User: A phenylalanine juts from a helix on my target, ADP-ribosylation factor GTPase-activating protein 3, right next to a tryptophan. I have an 81-residue minibinder designed for that surface.

The target is: MCEPSKQDLVAVFKRLRAIPTNKLCFDCGAKNPSWASITYGVFLCIDCSGTHRSLGVHLSFIRSTELDSNWSWFQLRCMQVGGNANAFAFFHQHGCATNDTSAKYSSRTAQLYRDKIRSLAAQATRKHGTDLWIDACGAPPLSPQEKEEDFFASHSSTRVSF

The starting binder is: GRILRLIERKIQELIEAIKQGRDVRGIVEELKRLIQQANLSQSNKDILYSFLRQIESNSFTRSEKAFIAEELYIVFEAIAQ

Backbone model:
């Protein structure tokens, strides 16, 4: 009732997984990742999710997109405002210098991205409340208004663009 | 308002109690009462209640509950703006 229903979870993740970059594990590229780090809004395979669990929840908070049914709206917003493409672009732009998972997710770049995701997710939660925030055509989770305003008002797919 | 400041302080108390392994039942019940009284939309109240249910749940470790309580704080600050 107050939390997302199982039907809500299925609907949101079906929409998010339609995005090609989310079909590959953010860390290793394995196909069809079913785990998530809500800390970065990314999809991870089971093996990489296990590695993330060893980092500690302050560095990566792992949920199963298929096995966990007790998601909060905030946790869902983390995934909706994030996505593998946005995380990849951010880490690439800010110079992640290591392939070591512990060093990568302890880095200043990772800290900045954690803060960004938390801020965007909090704003999305405030804005959207308990609304599902999807539509049949693919609702944009976050508008490109933060990056650049689309002067034609073609907003339908571009917030936190896939 | 004054109710919103009480909620903020009680969330901070919740975070510390979880980190210290203290019983949070009284803090959670007081938070529920304060949230009910607050000048917030029912949708926003429901969002805050959902955090408290996760904290009461047996599905999370103490470290995870502390992190959830910190998320509650961040969301509350956004809603109360």
């Amino acid at each position: 009732m107050c939390e997302p229903s199982k039907q809500d979870l299925v609907a949101v993740f079906k929409r998010l997984r339609a995005i090609p970059t989310n079909k590959l594990c953010f860390d290793c590229g394995a196909k069809n990742p079913s785990w998530a780090s809500i800390t970065y809004g990314v999809f991870l395979c089971i093996d990489c999710s296990g590695t993330h669990r060893s980092l500690g929840v302050h560095l990566s908070f792992i949920r199963s997109t298929e096995l966990d049914s007790n998601w909060s709206w905030f946790q869902l917003r983390c995934m909706q405002v994030g996505g593998n493409a946005n995380a990849f672009a951010f880490f690439h732009q800010h110079g992640c210098a290591t392939n070591d998972t512990s060093a990568k997710y302890s880095s200043r770049t990772a800290q900045l991205y954690r803060d960004k995701i938390r801020s965007l997710a909090a704003q999305a939660t405030r804005k959207h409340g308990t609304d599902l925030w999807i539509d049949a055509c693919g609702a944009p989770p976050l508008s490109p208004q933060e990056k650049e305003e689309d002067f034609f008002a073609s907003h339908s797919s571009t917030r936190v663009s896939f | 308002g004054r109710i919103l400041r009480l909620i903020e302080r009680k969330i901070q108390e919740l975070i510390e109690a979880i980190k210290q392994g203290r019983d949070v039942r009284g803090i959670v019940e007081e938070l529920k009462r304060l949230i009910q009284q607050a000048n917030l939309s029912q949708s926003n109240k429901d969002i805050l209640y959902s955090f408290l249910r996760q904290i009461e749940s047996n599905s999370f470790t103490r470290s995870e509950k502390a992190f959830i309580a910190e998320e509650l704080y961040i969301v509350f600050e956004a809603i109360a703006q």

How does the binder sit?

Expert: Its third and fourth helices cover that phenylalanine, the target's Phe74, while the loop between them and the start of the fourth helix meet target Phe61. Every structure and binding effect here is a computed prediction, and none is a measurement.

User: Each edit is on the binder, judged against the best so far, the working design. How would serine 43 to tyrosine change the interaction?

Expert: It is predicted to weaken it. Ser43, on the third helix, only grazes target Gly129 and Thr130. With tyrosine the binder has no reliable placement, perhaps because the ring needs more room than this loop offers.

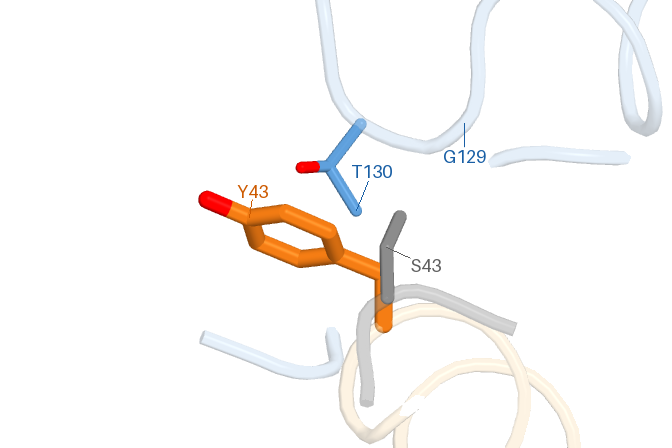
Serine 43 to tyrosine beside target Gly129 and Thr130, with the old side chain gray, the new one orange and target residues blue. These views use one predicted model apiece and draw its polar contacts as dashes; the discussion ignores those that don't recur across predictions.

User: Is a design with isoleucine 47 to valine and serine 63 to alanine likely to gain or lose affinity?

Expert: It is predicted to gain a great deal. Val47, on the third helix, keeps isoleucine's contacts with target Thr125 and Gly129 and adds Trp73, while binder Tyr49 now reaches target Cys2. Position 63, on the fourth helix, skims target Val57 either way. Valine may seat more closely and alanine may steady its helix, but their contributions can't be separated. This becomes the working design.

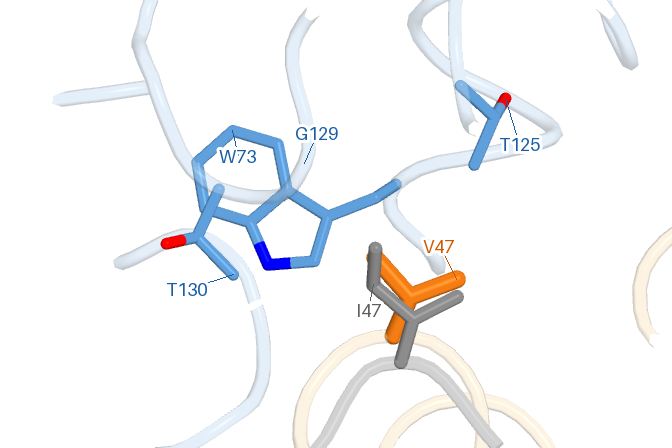
Isoleucine 47 to valine among target Trp73, Thr125, Gly129 and Thr130.

User: Does serine 43 to threonine with isoleucine 68 to tyrosine improve binding, or is it a liability?

Expert: It's a major predicted liability. In the working design, Ser43 hydrogen-bonds to the backbone of target Thr130, and Ile68, on the fourth helix, rests against target Phe61. The edited binder finds no dependable position. Either larger side chain could be crowding the interface.

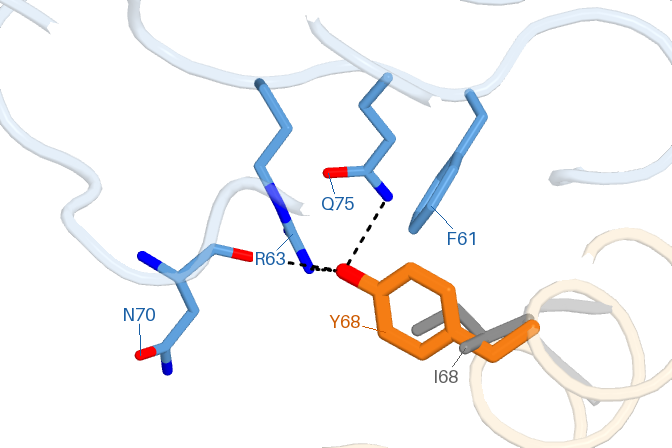
Isoleucine 68 to tyrosine near target Phe61, Arg63, Asn70 and Gln75.

User: Would valine 47 to phenylalanine with glutamate 71 to glycine raise or lower binding?

Expert: Lower it sharply, by prediction. Phe47 adds target Cys2 and Thr130 to valine's partners, but Gly71 nearly gives up glutamate's contact with target Phe74 and may loosen the fourth helix. That helix gains contacts, including a salt bridge from Glu70 to target Arg118, while the third loses those of Ser43, Tyr49 and Ser50. The binder may be tilting.

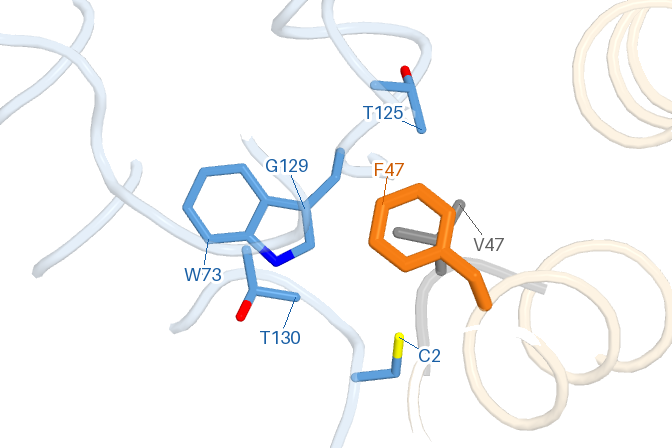
Valine 47 to phenylalanine among target Cys2, Trp73, Thr125, Gly129 and Thr130.

User: Rate aspartate 46 to valine with serine 57 to asparagine: helps, hurts, or neutral?

Expert: It hurts predicted binding. Position 46, on the third helix, still meets target Cys2, and loop position 57 still only brushes target Asn70. The losses lie elsewhere: Ser43's hydrogen bond and Tyr49's contact with Cys2.

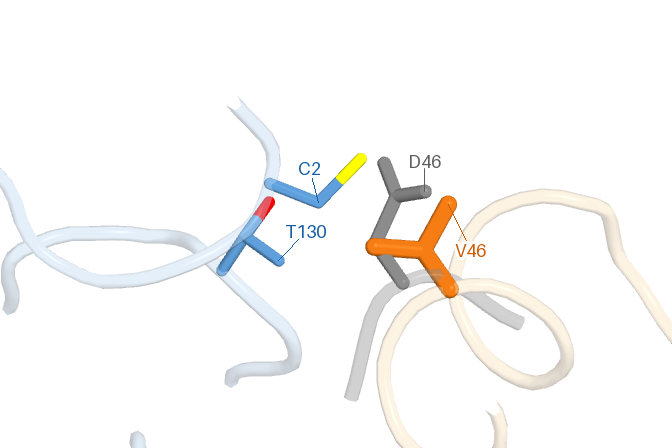
Aspartate 46 to valine near target Cys2 and Thr130.

User: How would aspartate 46 to asparagine change the interaction?

Expert: It would be expected to weaken it. Asn46 keeps the contact with target Cys2, yet binder Tyr49 again loses its own. Both replacements remove a negative charge, which may matter near the target's amino terminus, though no salt bridge supports that inference.

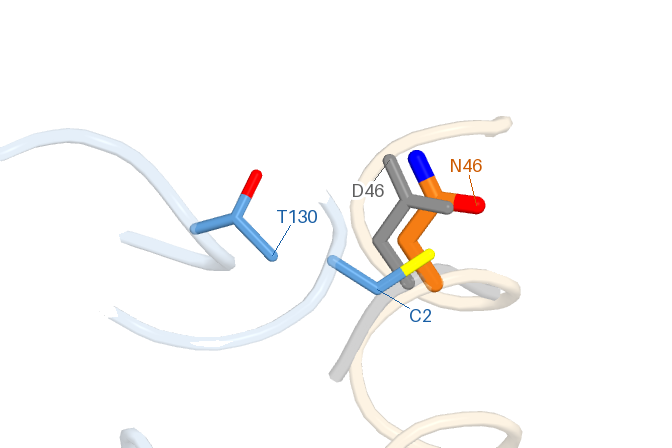
Aspartate 46 to asparagine near target Cys2 and Thr130.

User: Assess tyrosine 49 to alanine with isoleucine 79 to alanine: a gain or a loss of affinity?

Expert: A large loss is predicted. Ala49 has no lasting target contact where tyrosine lay against Cys2. Position 79, on the fourth helix, stays marginal to target Arg126, and binder Val75 loses target Ala122. Trimming either side chain could also weaken the binder's own packing.

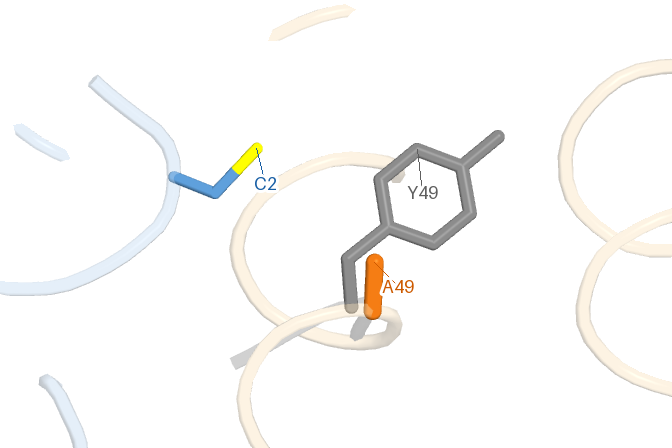
Tyrosine 49 to alanine beside target Cys2.

User: Is alanine 78 to lysine an improvement or a liability?

Expert: A severe liability in the predictions. Ala78, late in the fourth helix, nestles against target Ala122, and its backbone hydrogen-bonds to target Arg126. With lysine, no trustworthy complex emerges. A long, charged side chain probably fits poorly where the helices approach so closely.

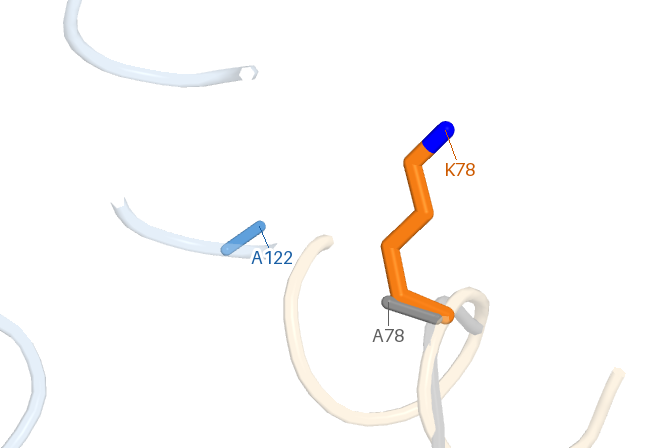
Alanine 78 to lysine by target Ala122, with the variant laid onto the earlier design's pose.

User: Should asparagine 44 to aspartate with phenylalanine 60 to glycine raise or lower binding?

Expert: Predicted binding falls steeply. Asn44, on the third helix, scarcely reaches target Arg126, whereas loop residue Phe60 lies against target Phe61, Arg63 and Asn70. The new design has no convincing placement. Losing that ring and loosening the loop is a plausible cause, but the aspartate may contribute.

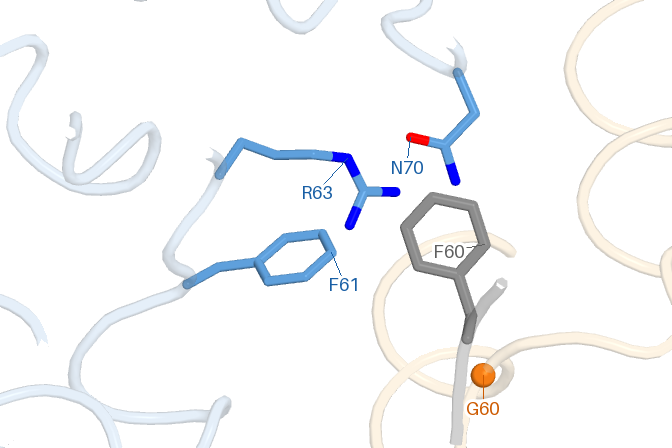
Phenylalanine 60 to glycine near target Phe61, Arg63 and Asn70.

User: Does serine 43 to proline with glutamine 54 to tyrosine help, hurt, or make no difference?

Expert: It is predicted to hurt badly. Pro43 cannot make serine's hydrogen bond to target Thr130. Gln54, on the third helix, touches target Ser72 and hydrogen-bonds to Gln75 and the Asn70 backbone. Tyr54 spreads farther, reaching target Glu3 and bonding to the Asn70 and Trp71 backbones, but drops Gln75. The broader contact seems not to offset what the pair of edits costs.

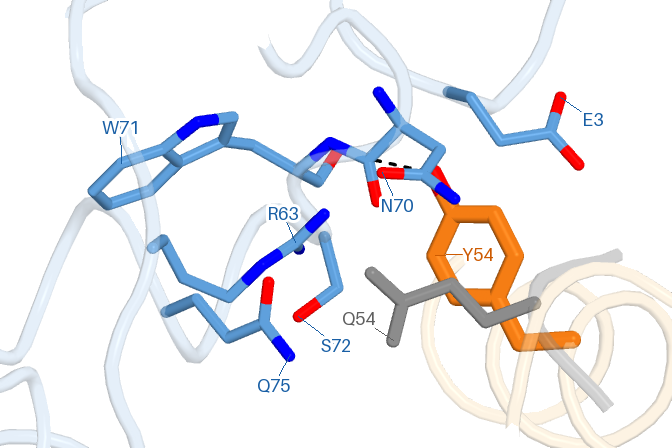
Glutamine 54 to tyrosine among target Glu3, Arg63, Asn70, Trp71, Ser72 and Gln75.

User: What would alanine 63 to proline do to the interaction?

Expert: It would weaken the modelled interaction. Both residues barely reach target Val57, so the contacts don't explain it. Proline may distort the start of the fourth helix.

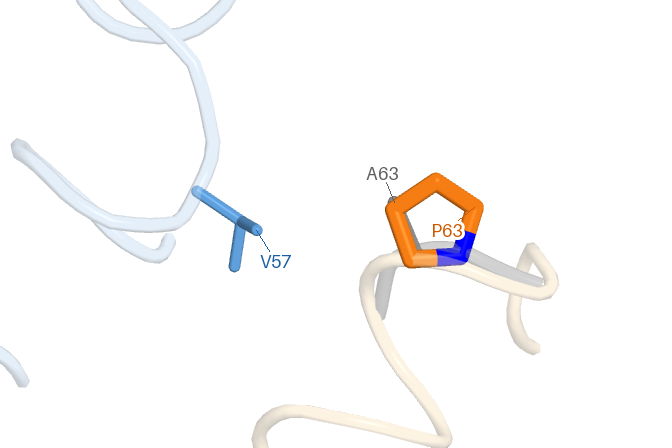
Alanine 63 to proline beside target Val57.

User: Is the isoleucine 68 to phenylalanine design likely to gain or lose affinity?

Expert: It is expected to lose a lot. Phe68 still touches target Phe61, but binder Phe60 no longer does, and Gln54 and Tyr49 lose target Ser72 and Cys2, respectively. Together with the tyrosine design, this suggests that a ring here displaces its neighbors.

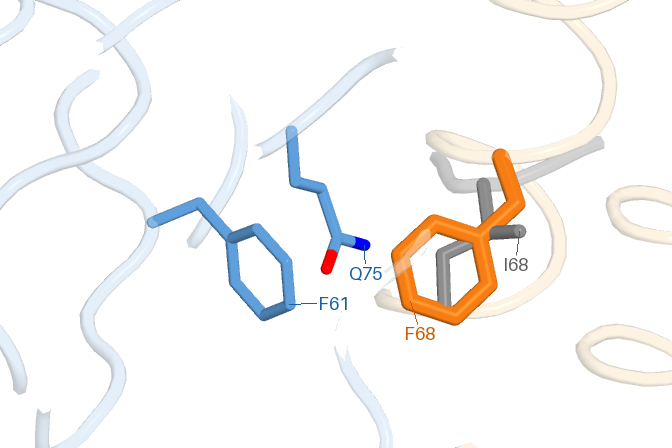
Isoleucine 68 to phenylalanine near target Phe61 and Gln75.

User: Does alanine 78 to aspartate improve binding, or count against it?

Expert: It counts heavily against predicted binding. Asp78 keeps target Ala122 and forms a salt bridge with target Arg126, but alanine's backbone hydrogen bond is gone. Since both charges fare poorly, the spot probably suits a small, nonpolar side chain.

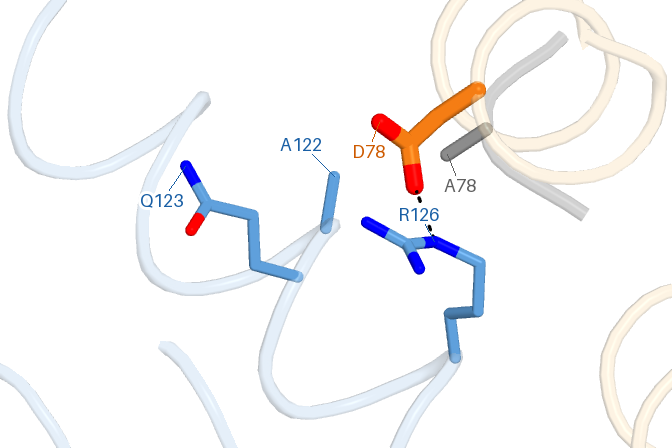
Aspartate replacing alanine 78 near target Ala122, Gln123 and Arg126.

User: Relative to the working design, would serine 43 to methionine raise or lower binding?

Expert: Lower it greatly, according to the predictions. Met43 lies against target Gly129 and Thr130 but has no hydroxyl for the hydrogen bond. Nonpolar contact appears to be a poor substitute along this stretch of backbone.

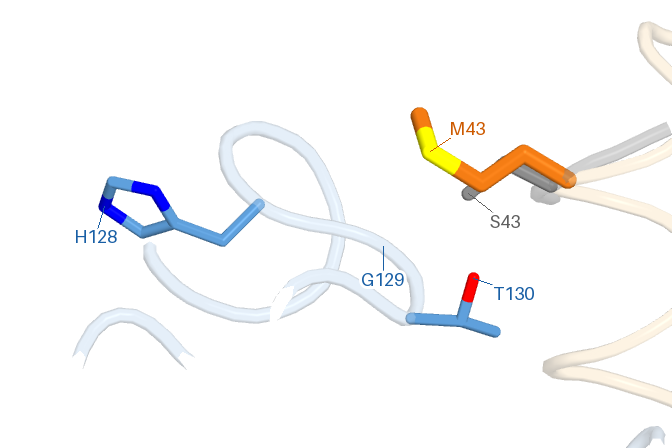
Serine 43 to methionine beside target His128, Gly129 and Thr130.

User: How do you rate valine 47 to isoleucine with phenylalanine 67 to valine?

Expert: It hurts predicted binding considerably. Val47 sits against target Trp73, Thr125 and Gly129, and Phe67, on the fourth helix, covers target Val57, His58 and Phe61. After the edits, the binder's placement is uncertain. The starting design accommodates Ile47, so the missing ring is a suspect, though neither edit is isolated.

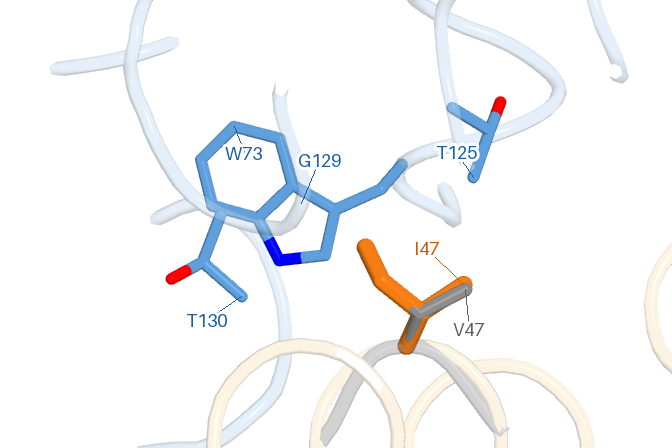
Valine 47 to isoleucine near target Trp73, Thr125, Gly129 and Thr130, with the variant laid onto the earlier design's pose.

User: How would serine 43 to tyrosine change the interaction in the current working design?

Expert: It is predicted to weaken it drastically, again leaving no reliable placement. This time serine has a hydrogen bond to target Thr130 to lose, which may explain the larger drop.

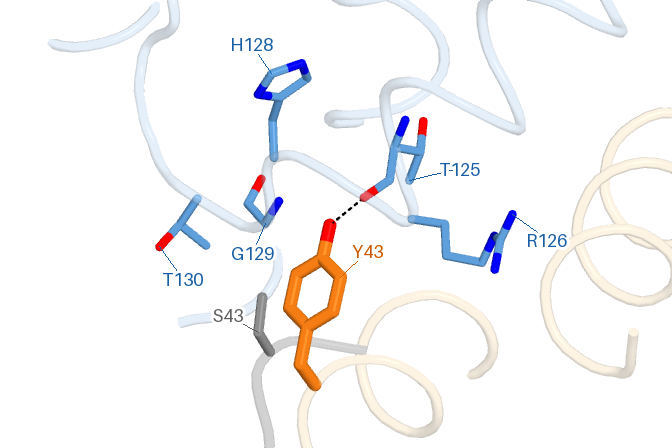
Serine 43 to tyrosine near target Thr125, Arg126, His128, Gly129 and Thr130.

User: Assess asparagine 44 to histidine: is affinity likely to rise or fall?

Expert: A large rise is predicted. Where asparagine hardly meets target Arg126, His44 both lies against it and hydrogen-bonds to its backbone. The ring probably supplies the reach and flat surface to grip the end of that target helix. This is the new working design.

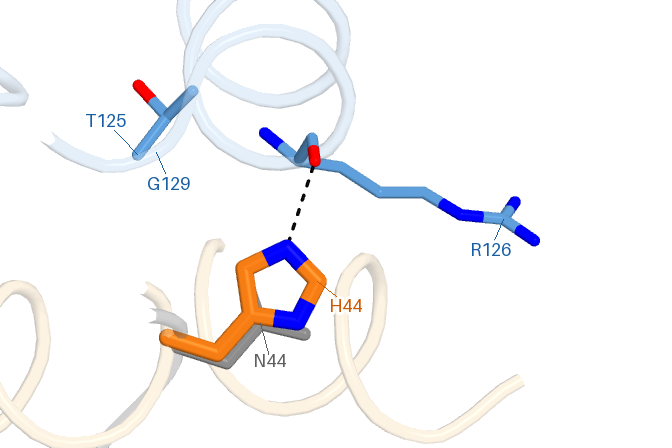
Asparagine 44 to histidine near target Thr125, Arg126 and Gly129.

User: Does phenylalanine 51 to asparagine improve binding, or is it a liability?

Expert: It improves predicted binding. Phe51, on the third helix, leans on target Phe74, while Asn51 only skims Phe74 and Ser72. Binder Ile79 also loses target Arg126. However, two hydrogen bonds appear, from Ser50 to the target's Trp73 backbone and from Glu71 to target Gln75. Removing the ring may let those neighbors settle closer. The edit is carried forward.

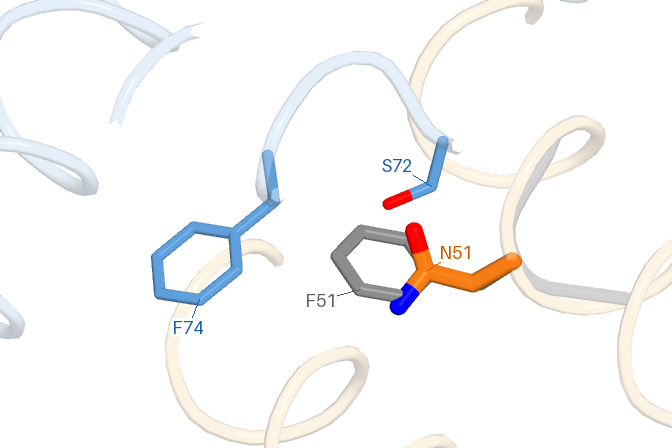
Phenylalanine 51 to asparagine beside target Ser72 and Phe74.

User: Which design comes out best overall?

Expert: The one combining asparagine 44 to histidine, isoleucine 47 to valine, phenylalanine 51 to asparagine and serine 63 to alanine. It is predicted to bind far better than the start, and its interface is modelled with confidence.

Its sequence is: GRILRLIERKIQELIEAIKQGRDVRGIVEELKRLIQQANLSQSHKDVLYSNLRQIESNSFTRAEKAFIAEELYIVFEAIAQ

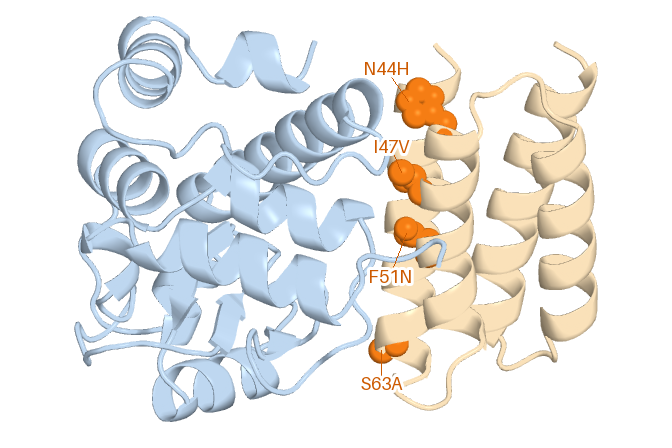
The whole final complex, with the target pale blue, the binder pale orange and the side chains that differ from the start as orange spheres.

User: What does this target want from a binder?

Expert: Around the target's Ala122 to Thr130, the predictions favor a close fit and hydrogen bonds to the backbone. That means a small hydroxyl at binder position 43, histidine's polar ring at 44 and little more than a methyl at 78. Compact valine seems to suit 47, although it arrives together with Ala63.

Around target Phe74, they favor a polar network from binder Ser50, Gln54 and Glu71, with Val75 supplying nonpolar contact and asparagine preferred to phenylalanine at 51. At target Phe61, they favor branched, aliphatic Ile68 beside Phe60 and Phe67, though those rings are only removed in paired edits. Near the target's amino terminus, the best design keeps Asp46 and Tyr49 against Cys2, and Arg53 in a salt bridge with Glu3.

The predictions disfavor bulk at 43, rings at 68, either charge at 78, proline at 63 and losing the acid at 46. Added contacts or a new salt bridge can accompany weaker predicted binding, so judge each edit by what its neighbors keep as well.